# Tuning a minibinder against a bacterial dioxygenase

A tryptophan sits on a loop of bacterial 5-nitrosalicylic acid 1,2-dioxygenase, beside a pocket lined with hydrophobic side chains and histidines. This site was the target for a 66-residue minibinder. All structures and outcomes described here were computed, and none has been tested in the laboratory.

Target sequence: MMEQPVYSAQAMEAARKDEAWGSLRWLASGRIGNAEGLTLGRVLIRKGAENPRHCHPNCEELLYLMRGRLEHTLGDETYTLEAGDTLRIPKGVFHNARSTGDEDADMIVAYDSADRQFVLEQP

Starting binder: RLTPRQQERIAELRRKREASKAEFRRRVAEAGPGDEAALRQIEADHALAMRLYENEIADPDGDNYI

Folding the sequences together gives this model.
Amino acid sequence: MMEQPVYSAQAMEAARKDEAWGSLRWLASGRIGNAEGLTLGRVLIRKGAENPRHCHPNCEELLYLMRGRLEHTLGDETYTLEAGDTLRIPKGVFHNARSTGDEDADMIVAYDSADRQFVLEQP
Amino acid sequence: RLTPRQQERIAELRRKREASKAEFRRRVAEAGPGDEAALRQIEADHALAMRLYENEIADPDGDNYI
């Protein structure tokens, strides 16, 4: 029996994970139980923070930047994102994001797997 | 300081890692010693899978890798 189809903003705020680099809310995924084929997250990356290079071997990713600025690597290329931009990250391509604007970067991330995998470029 | 959910996820990942090792052994046996291209691909697939499980077990929620 499916639980209710609406996952409230209040529940998502209560499930927020705070990290040194910012915060993350997984909005939908197979692990949460409210998606069968997708993962959706809201991410805040603090000014000056970045993550290590990694890839998602089982899914592609779309990143929609709502606020802030990112310097985002994809393979050997680097792209600047401004608020309102969307980035496609192909399956298996190593990438990372650095928050480089005057304010925290705030974004939505979507993956075409309910069980998103990751692999670090360096151990 | 692992939560019960994190512990359950890690146990699942460990089971998948063992299954992946078994699949690797099967693929090597099926390819035989003379098919160098197949063996190289089988080894590369295995190395990637082992890195995947090692990385995910170390960070079972994957919150830092978006």
């Amino acid at each position: 029996m499916m639980e209710q189809p609406v996952y409230s903003a209040q529940a998502m705020e209560a499930a927020r994970k705070d990290e040194a680099w910012g915060s993350l809310r997984w909005l939908a995924s197979g692990r949460i139980g409210n998606a069968e084929g997708l993962t959706l997250g809201r991410v805040l990356i603090r000014k000056g923070a970045e993550n290590p290079r990694h890839c998602h071997p089982n899914c592609e990713e779309l990143l929609y930047l709502m606020r802030g600025r990112l310097e985002h690597t994809l393979g050997d290329e680097t792209y600047t994102l401004e608020a309102g931009d969307t980035l496609r990250i192909p399956k298996g391509v190593f990438h990372n994001a650095r928050s480089t604007g005057d304010e925290d970067a705030d974004m939505i991330v979507a993956y075409d797997s309910a069980d998103r995998q990751f692999v670090l470029e360096q151990p | 300081r692992l939560t019960p959910r994190q512990q359950e996820r890690i146990a699942e990942l460990r089971r998948k890692r063992e299954a992946s090792k078994a699949e690797f052994r099967r693929r090597v046996a099926e390819a035989g010693p003379g098919d160098e291209a197949a063996l190289r691909q089988i080894e590369a697939d295995h190395a990637l899978a082992m890195r995947l499980y090692e990385n995910e077990i170390a960070d079972p929620d994957g919150d830092n890798y978006i």

In the starting model, the binder's first helix formed salt bridges with the target's Asp115, and its second lay along target residues Gln117 to Glu121. A C-terminal loop reached into the pocket beside the target's Trp21. Each candidate was made from, and compared with, the best design so far: the incumbent.

## 1. R9N + I66V

The binder's Arg9, on the first helix, paired with the target's Asp115 near Arg31. Its terminal Ile66 rested against target residues Trp21 and Val43.

The candidate came out behind in the prediction, with no reliable pose. A lost salt bridge or a smaller side chain in the pocket could have been responsible, but the effects could not be separated.

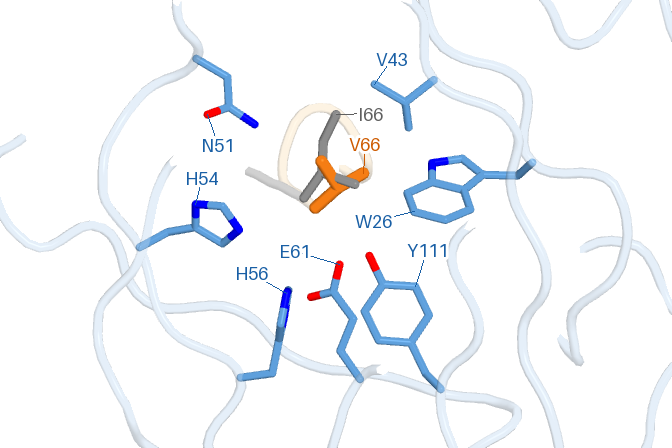
I66V near target residues Val43, His54 and Tyr111, with the old side chain gray, the new one orange and the target's residues blue. Dashes in these pictures mark polar contacts in a single prediction; only those that persist from model to model count as bonds in the text.

## 2. R51P

Arg51, on the binder's second helix, touched the target's Val119 and hydrogen-bonded to the backbone of Leu120 and Glu121.

The substitution was expected to reduce affinity, and the binder's placement became uncertain. Proline cannot supply those hydrogen bonds, and it probably disturbed the helix as well.

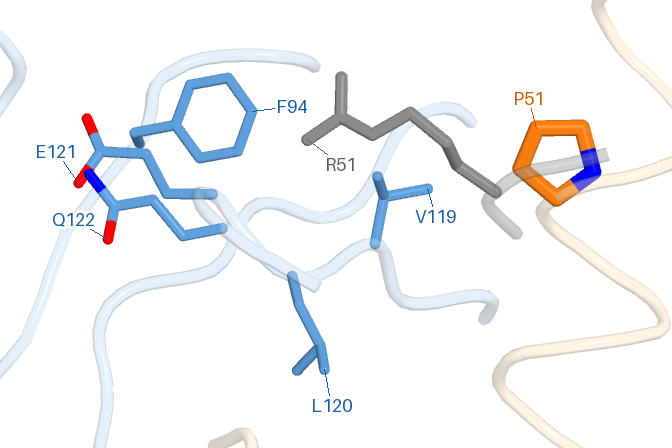
R51P with target residues Val119, Leu120 and Glu121.

## 3. I66L

Besides touching Trp21 and Val43, the binder's Ile66 hydrogen-bonded through its backbone to the target's His54, His56 and His95.

The prediction was essentially unchanged, so isoleucine stayed. Leucine added contact with the target's Trp26 but lost the bond to His95. Rearranging an aliphatic side chain of the same size apparently offered little.

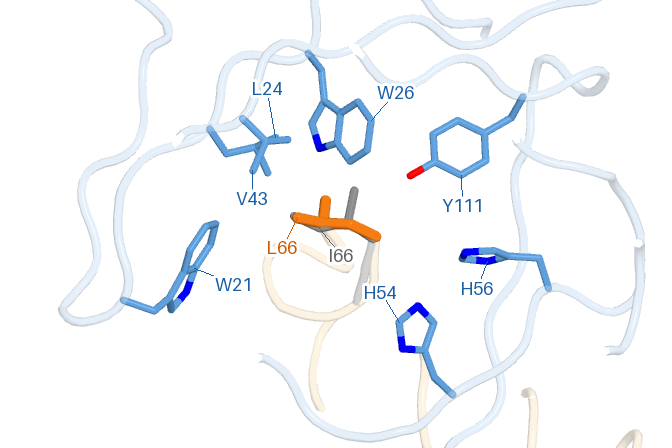
I66L among target residues Trp21, Trp26 and Val43.

## 4. K16A

Lys16, on the binder's first helix, shared the target's Asp115 with Arg9 as a salt-bridge partner.

The modelled interface deteriorated, and no dependable pose emerged. Alanine has neither the reach nor the charge to pair with aspartate, which may explain the loss.

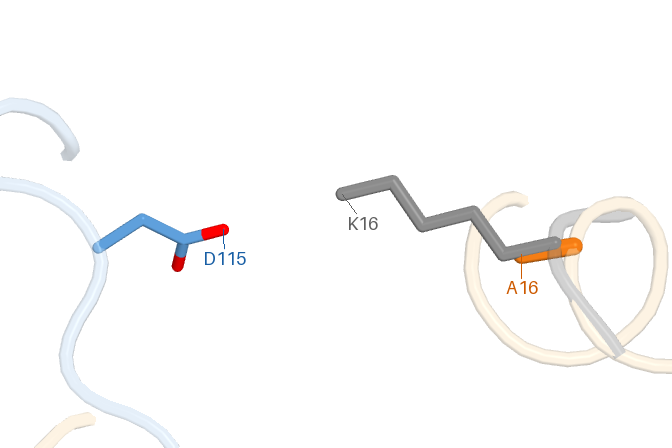
K16A overlaid on the earlier pose, beside the target's Asp115.

## 5. R9E

The binder's Arg9 had mixed surroundings on the target, with an attractive Asp115 and a like-charged Arg31. This substitution reversed its charge.

The candidate fell behind in the prediction and could not be placed with confidence. The attraction to Asp115 probably mattered more than any repulsion from Arg31.

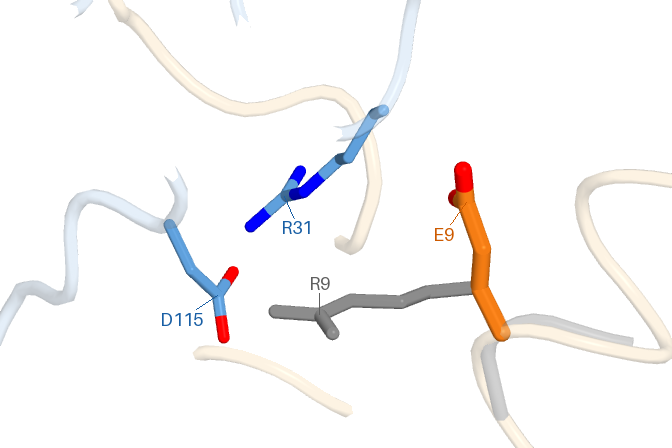
R9E laid onto the earlier pose, with target residues Arg31 and Asp115.

## 6. G62W

Gly62, in the binder's terminal loop, made a backbone hydrogen bond to the target's Arg116.

Tryptophan was expected to reduce affinity. There was no trustworthy pose to inspect, but the loop may have needed glycine's backbone freedom or lacked room for an indole ring.

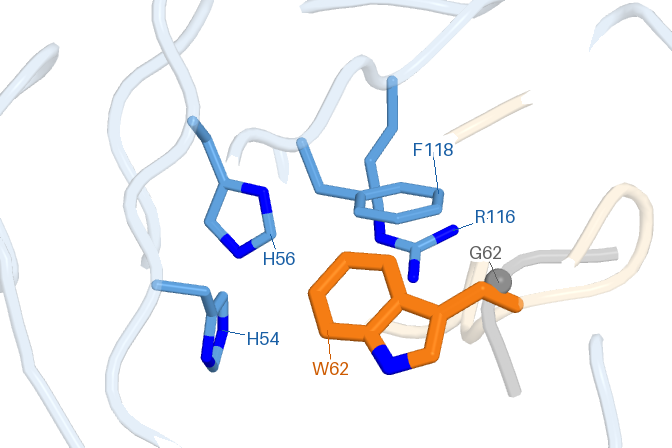
G62W superimposed on the earlier pose, near target residues His56, Arg116 and Phe118.

## 7. E56L + P60D

The binder's Glu56, on the second helix, lay against target residues Gln117 and Phe118 and hydrogen-bonded to the latter's backbone. Pro60, in the binder's loop, bonded through its backbone to the target's Arg31.

The modelled interface deteriorated, leaving the starting design as the incumbent. With no clear pose and two changes at once, neither could be singled out.

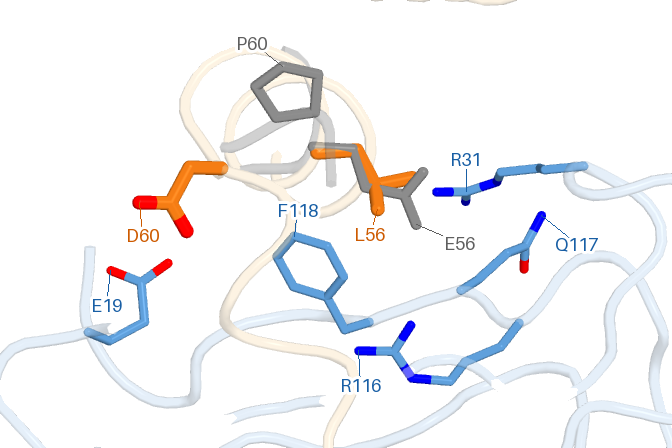
E56L + P60D on the earlier pose, with target residues Arg31, Gln117 and Phe118.

## 8. I66F

This substitution put an aromatic ring in place of the binder's Ile66, whose side chain met the target's Trp21 and Val43.

The modelled interface improved greatly, and the candidate became the incumbent. Phe66 kept those contacts and also reached the target's Leu24, Ile45 and Asn51, while its backbone bonded to His54, His95 and Tyr111. Nearby, the binder's Asn64 settled against the target's Pro52. The larger, flat ring probably filled hydrophobic space that isoleucine and leucine had left open.

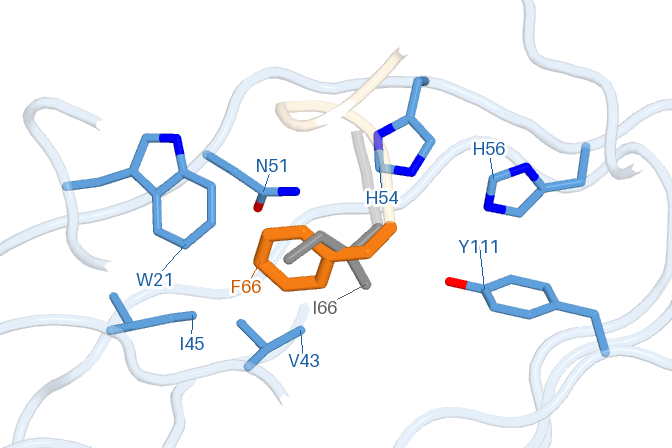
I66F among target residues Trp21, Val43, Ile45 and Asn51.

## 9. K16Y + L48F

The binder's Lys16 paired with the target's Asp115, while Leu48, on the second helix, only grazed the target's Val119.

The candidate came out about level in the prediction and was not kept. Tyr16 found no stable partner, whereas Phe48 contacted the target's Pro57 and Val119. Extra packing may have offset the missing salt bridge.

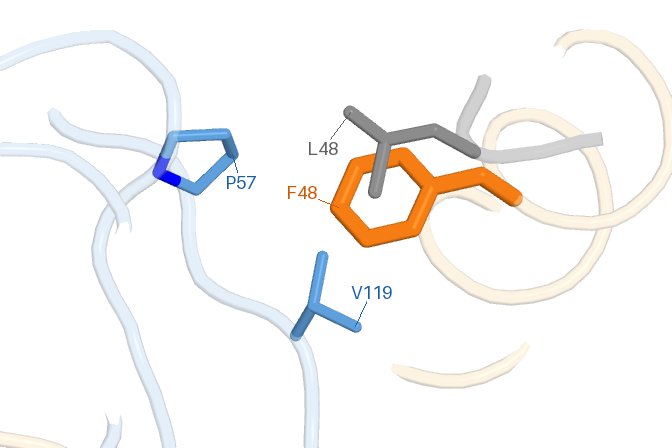
L48F beside target residues Pro57 and Val119.

## 10. R9D

In the incumbent, Arg9 leaned against the target's Arg31 while keeping its salt bridge to Asp115.

Aspartate was expected to reduce affinity sharply, and it gave no reliable pose. As with glutamate, the likely cause was a negative charge facing Asp115, a cost that the better-filled pocket did not seem to cover.

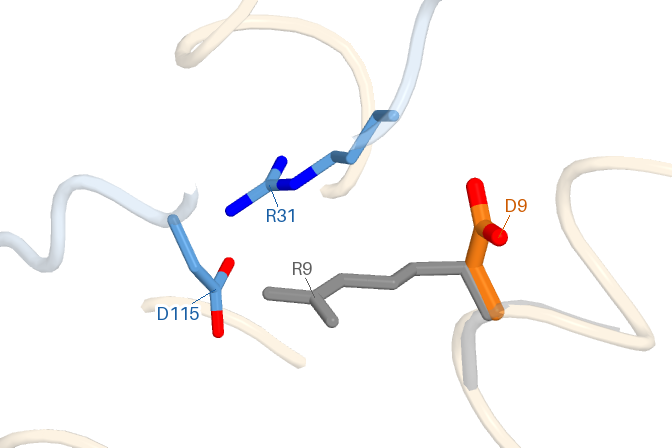
R9D overlaid on the earlier pose, near target residues Arg31 and Asp115.

## 11. D63A

Asp63, in the binder's loop, formed a salt bridge with the target's Lys17 and a hydrogen bond to Trp26. It also touched the target's like-charged Glu19.

The candidate came out ahead in the prediction and took over as incumbent. Ala63 still touched Lys17 and Glu19. The binder's Asp61 gained packing against Lys17, and its Asn64 gained packing and a hydrogen bond with Glu19. Relieving repulsion plausibly outweighed the lost polar contacts, especially as Asp61 already offered Lys17 a negative partner.

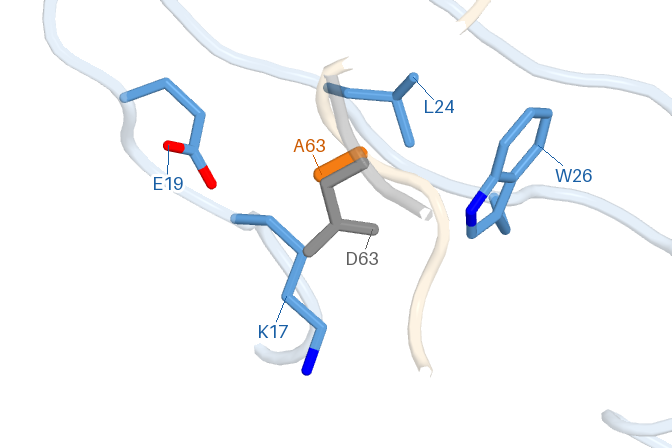
D63A with target residues Lys17, Glu19 and Trp26.

## 12. N64R

The binder's Asn64 hydrogen-bonded to the target's Glu19 and Trp21, touched Pro52 and bonded through its backbone to Asn51.

The modelled interface deteriorated. Arg64 lay against Trp21 and Pro52 and reached the backbone of the target's Glu50, but lost the bonds to Glu19 and Trp21. The binder's Asp61 and Ala63 also lost their packing on the target's Lys17, suggesting that the shorter amide seated the loop better.

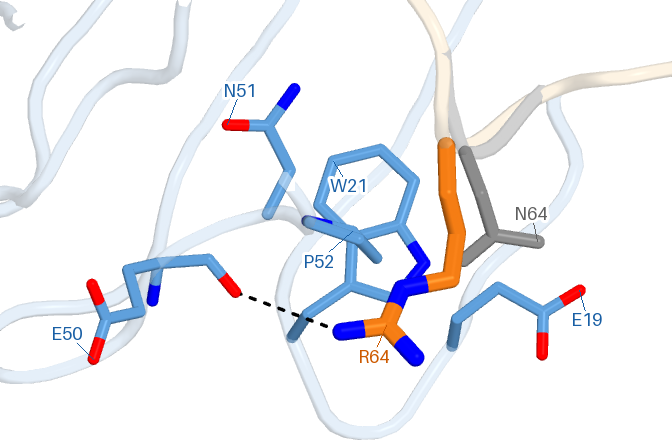
N64R near target residues Glu19, Trp21, Glu50 and Pro52.

## 13. R9E + A63W

The binder's Arg9 bridged to the target's Asp115, and its Ala63 sat against target residues Lys17 and Glu19.

The pair came out far behind in the prediction, without a credible pose. R9E had already been unfavorable alone in the starting design, so this result said little about the tryptophan.

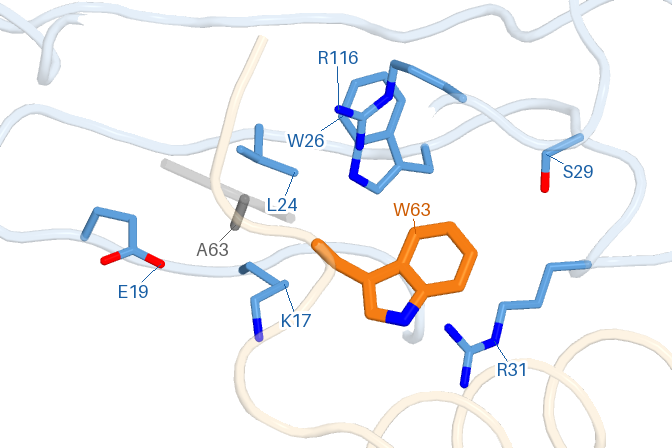
A63W among target residues Lys17, Glu19, Leu24 and Trp26.

## 14. P60L

Pro60, just beyond the binder's second helix, made only glancing contact with the target's Arg31.

The modelled interface deteriorated severely, and the pose became uncertain. So light a contact did not explain the result. Proline's constrained backbone may have helped steer the loop toward the pocket.

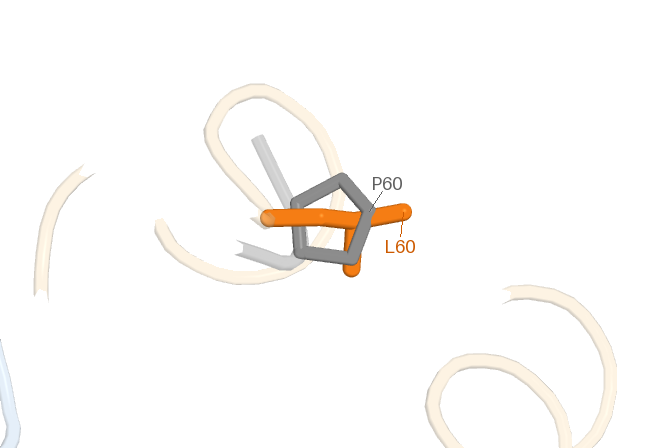
P60L laid onto the earlier pose, with no target residue close enough to draw.

## 15. E56L

The binder's Glu56 rested on the target's Phe118 and hydrogen-bonded to its backbone. This time it was replaced alone.

Leucine was expected to reduce affinity substantially, and no convincing pose was found. Its side chain can pack but cannot accept a hydrogen bond, so it may have left a target backbone group without a partner.

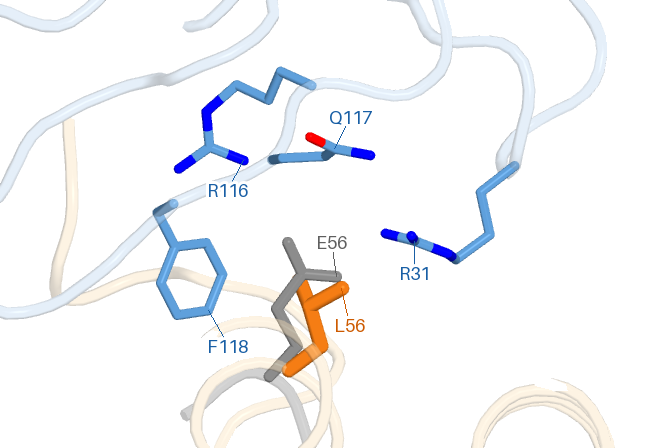
E56L beside target residues Arg116, Gln117 and Phe118.

## 16. A63W + F66M

The binder's Ala63 touched the target's Lys17 and Glu19, while its Phe66 occupied the pocket around Trp21, Val43 and Ile45.

The candidate finished far behind in the prediction. Trp63 contacted the target's Lys17, Leu24 and Trp26. Met66 kept Val43 and Ile45 and reached the target's Met107, but gave up Trp21, Leu24 and Asn51. The binder's Asn64 also lost its bond to Glu19. Added bulk in the loop, loss of the ring, or both could have been responsible.

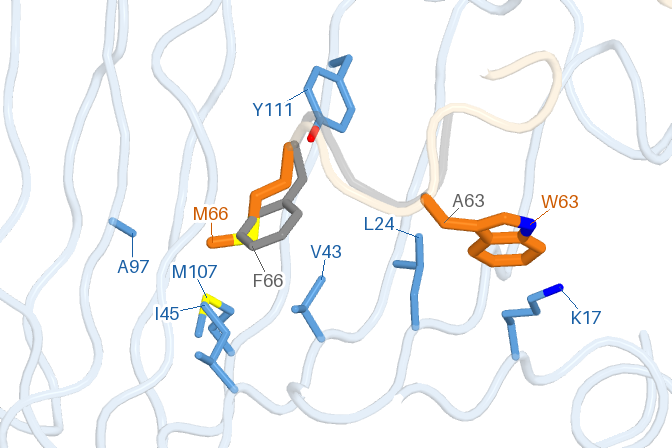
A63W + F66M with target residues Lys17, Leu24, Val43, Ile45 and Met107.

## 17. E56I

Here a branched hydrocarbon replaced the carboxylate side chain linking the binder's Glu56 to the backbone of the target's Phe118.

The modelled interface deteriorated markedly, with no dependable placement. Leucine and isoleucine had now fared alike, which pointed to the missing hydrogen bond more than to side-chain shape.

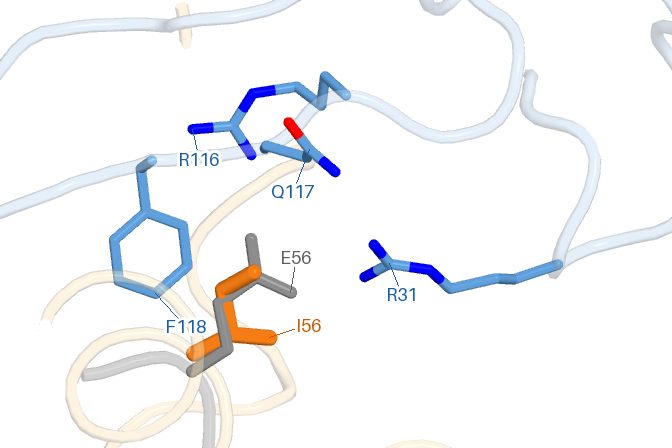
E56I superimposed on the earlier pose, near target residues Gln117 and Phe118.

## 18. F66Y

The binder's Phe66 contacted target residues Trp21, Leu24, Val43, Ile45 and Asn51. Tyrosine added a hydroxyl to its ring.

The substitution was expected to reduce affinity, so phenylalanine stayed. Tyr66 retained most of that packing but lost Leu24. The binder's Ala63 no longer touched the target's Lys17 or Glu19, and Asn64 lost its bond to Glu19. The hydroxyl probably suited the largely nonpolar lining poorly and shifted the loop.

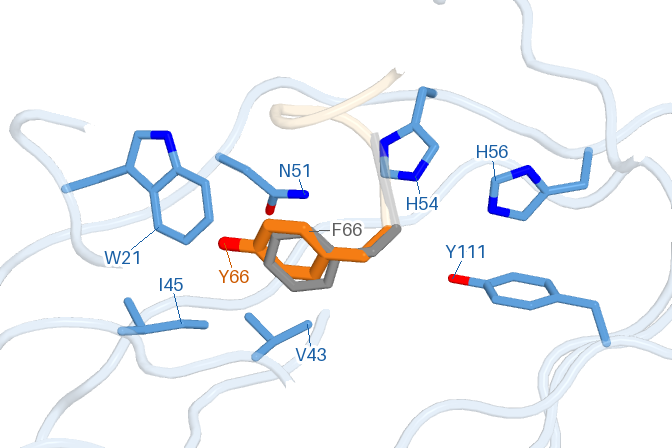
F66Y among target residues Trp21, Val43, Ile45 and Asn51.

## 19. K16R + L48F

The binder's Lys16 formed a salt bridge with the target's Asp115, and its Leu48 lay against the target's Val119.

The pair was expected to enhance affinity, and both substitutions were kept. Arg16 preserved the salt bridge, while Phe48 spanned the target's Pro57 and Val119. The binder's Glu56 also picked up contact with the target's Gln117, and its Pro60 a backbone bond to Arg31. Broader packing with the charge retained would fit the contrast with candidate 9, although neither substitution was tested alone.

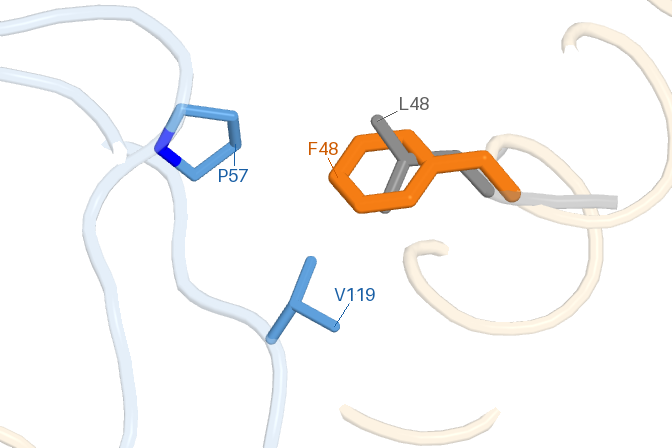
L48F with the target's Pro57 and Val119.

## What this target wants from a binder

The best design was candidate 19, which carried K16R + L48F + D63A + I66F. It came out far ahead of the start in the prediction, with a confidently modelled interface.

Final binder: RLTPRQQERIAELRRRREASKAEFRRRVAEAGPGDEAALRQIEADHAFAMRLYENEIADPDGANYF

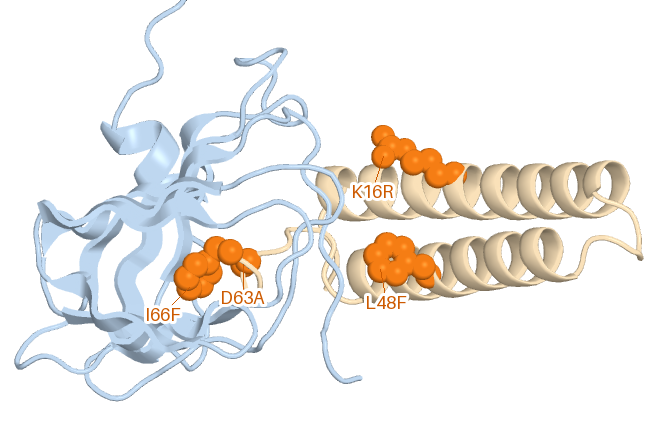
The whole final complex, with the target pale blue, the binder pale orange and side chains that differ from the start as orange spheres.

The predictions favored a nonpolar aromatic ring at binder position 66, filling the pocket beside the target's Trp21. In the loop leading there, they favored Pro60, Gly62, a small neutral residue at 63 and a hydrogen-bonding Asn64. On the helices, they favored positive side chains at 9 and 16 facing the target's Asp115, and glutamate at 56 for the backbone of its Phe118. Phenylalanine at 48 did well alongside Arg16.

The binder's Arg51, Leu52 and Asn55 held the target stretch from Gln117 to Leu120. Its Asp61 paired with the target's Lys17, and its Tyr65 lay against Pro52, His54, Phe118 and Leu120. Of these binder residues only Arg51 was varied, so their preferences remained largely unexplored.

The predictions disfavored acids at binder position 9, alanine at 16, proline at 51, aliphatic side chains at 56, leucine at 60, tryptophan at 62, arginine at 64 and a ring hydroxyl at 66.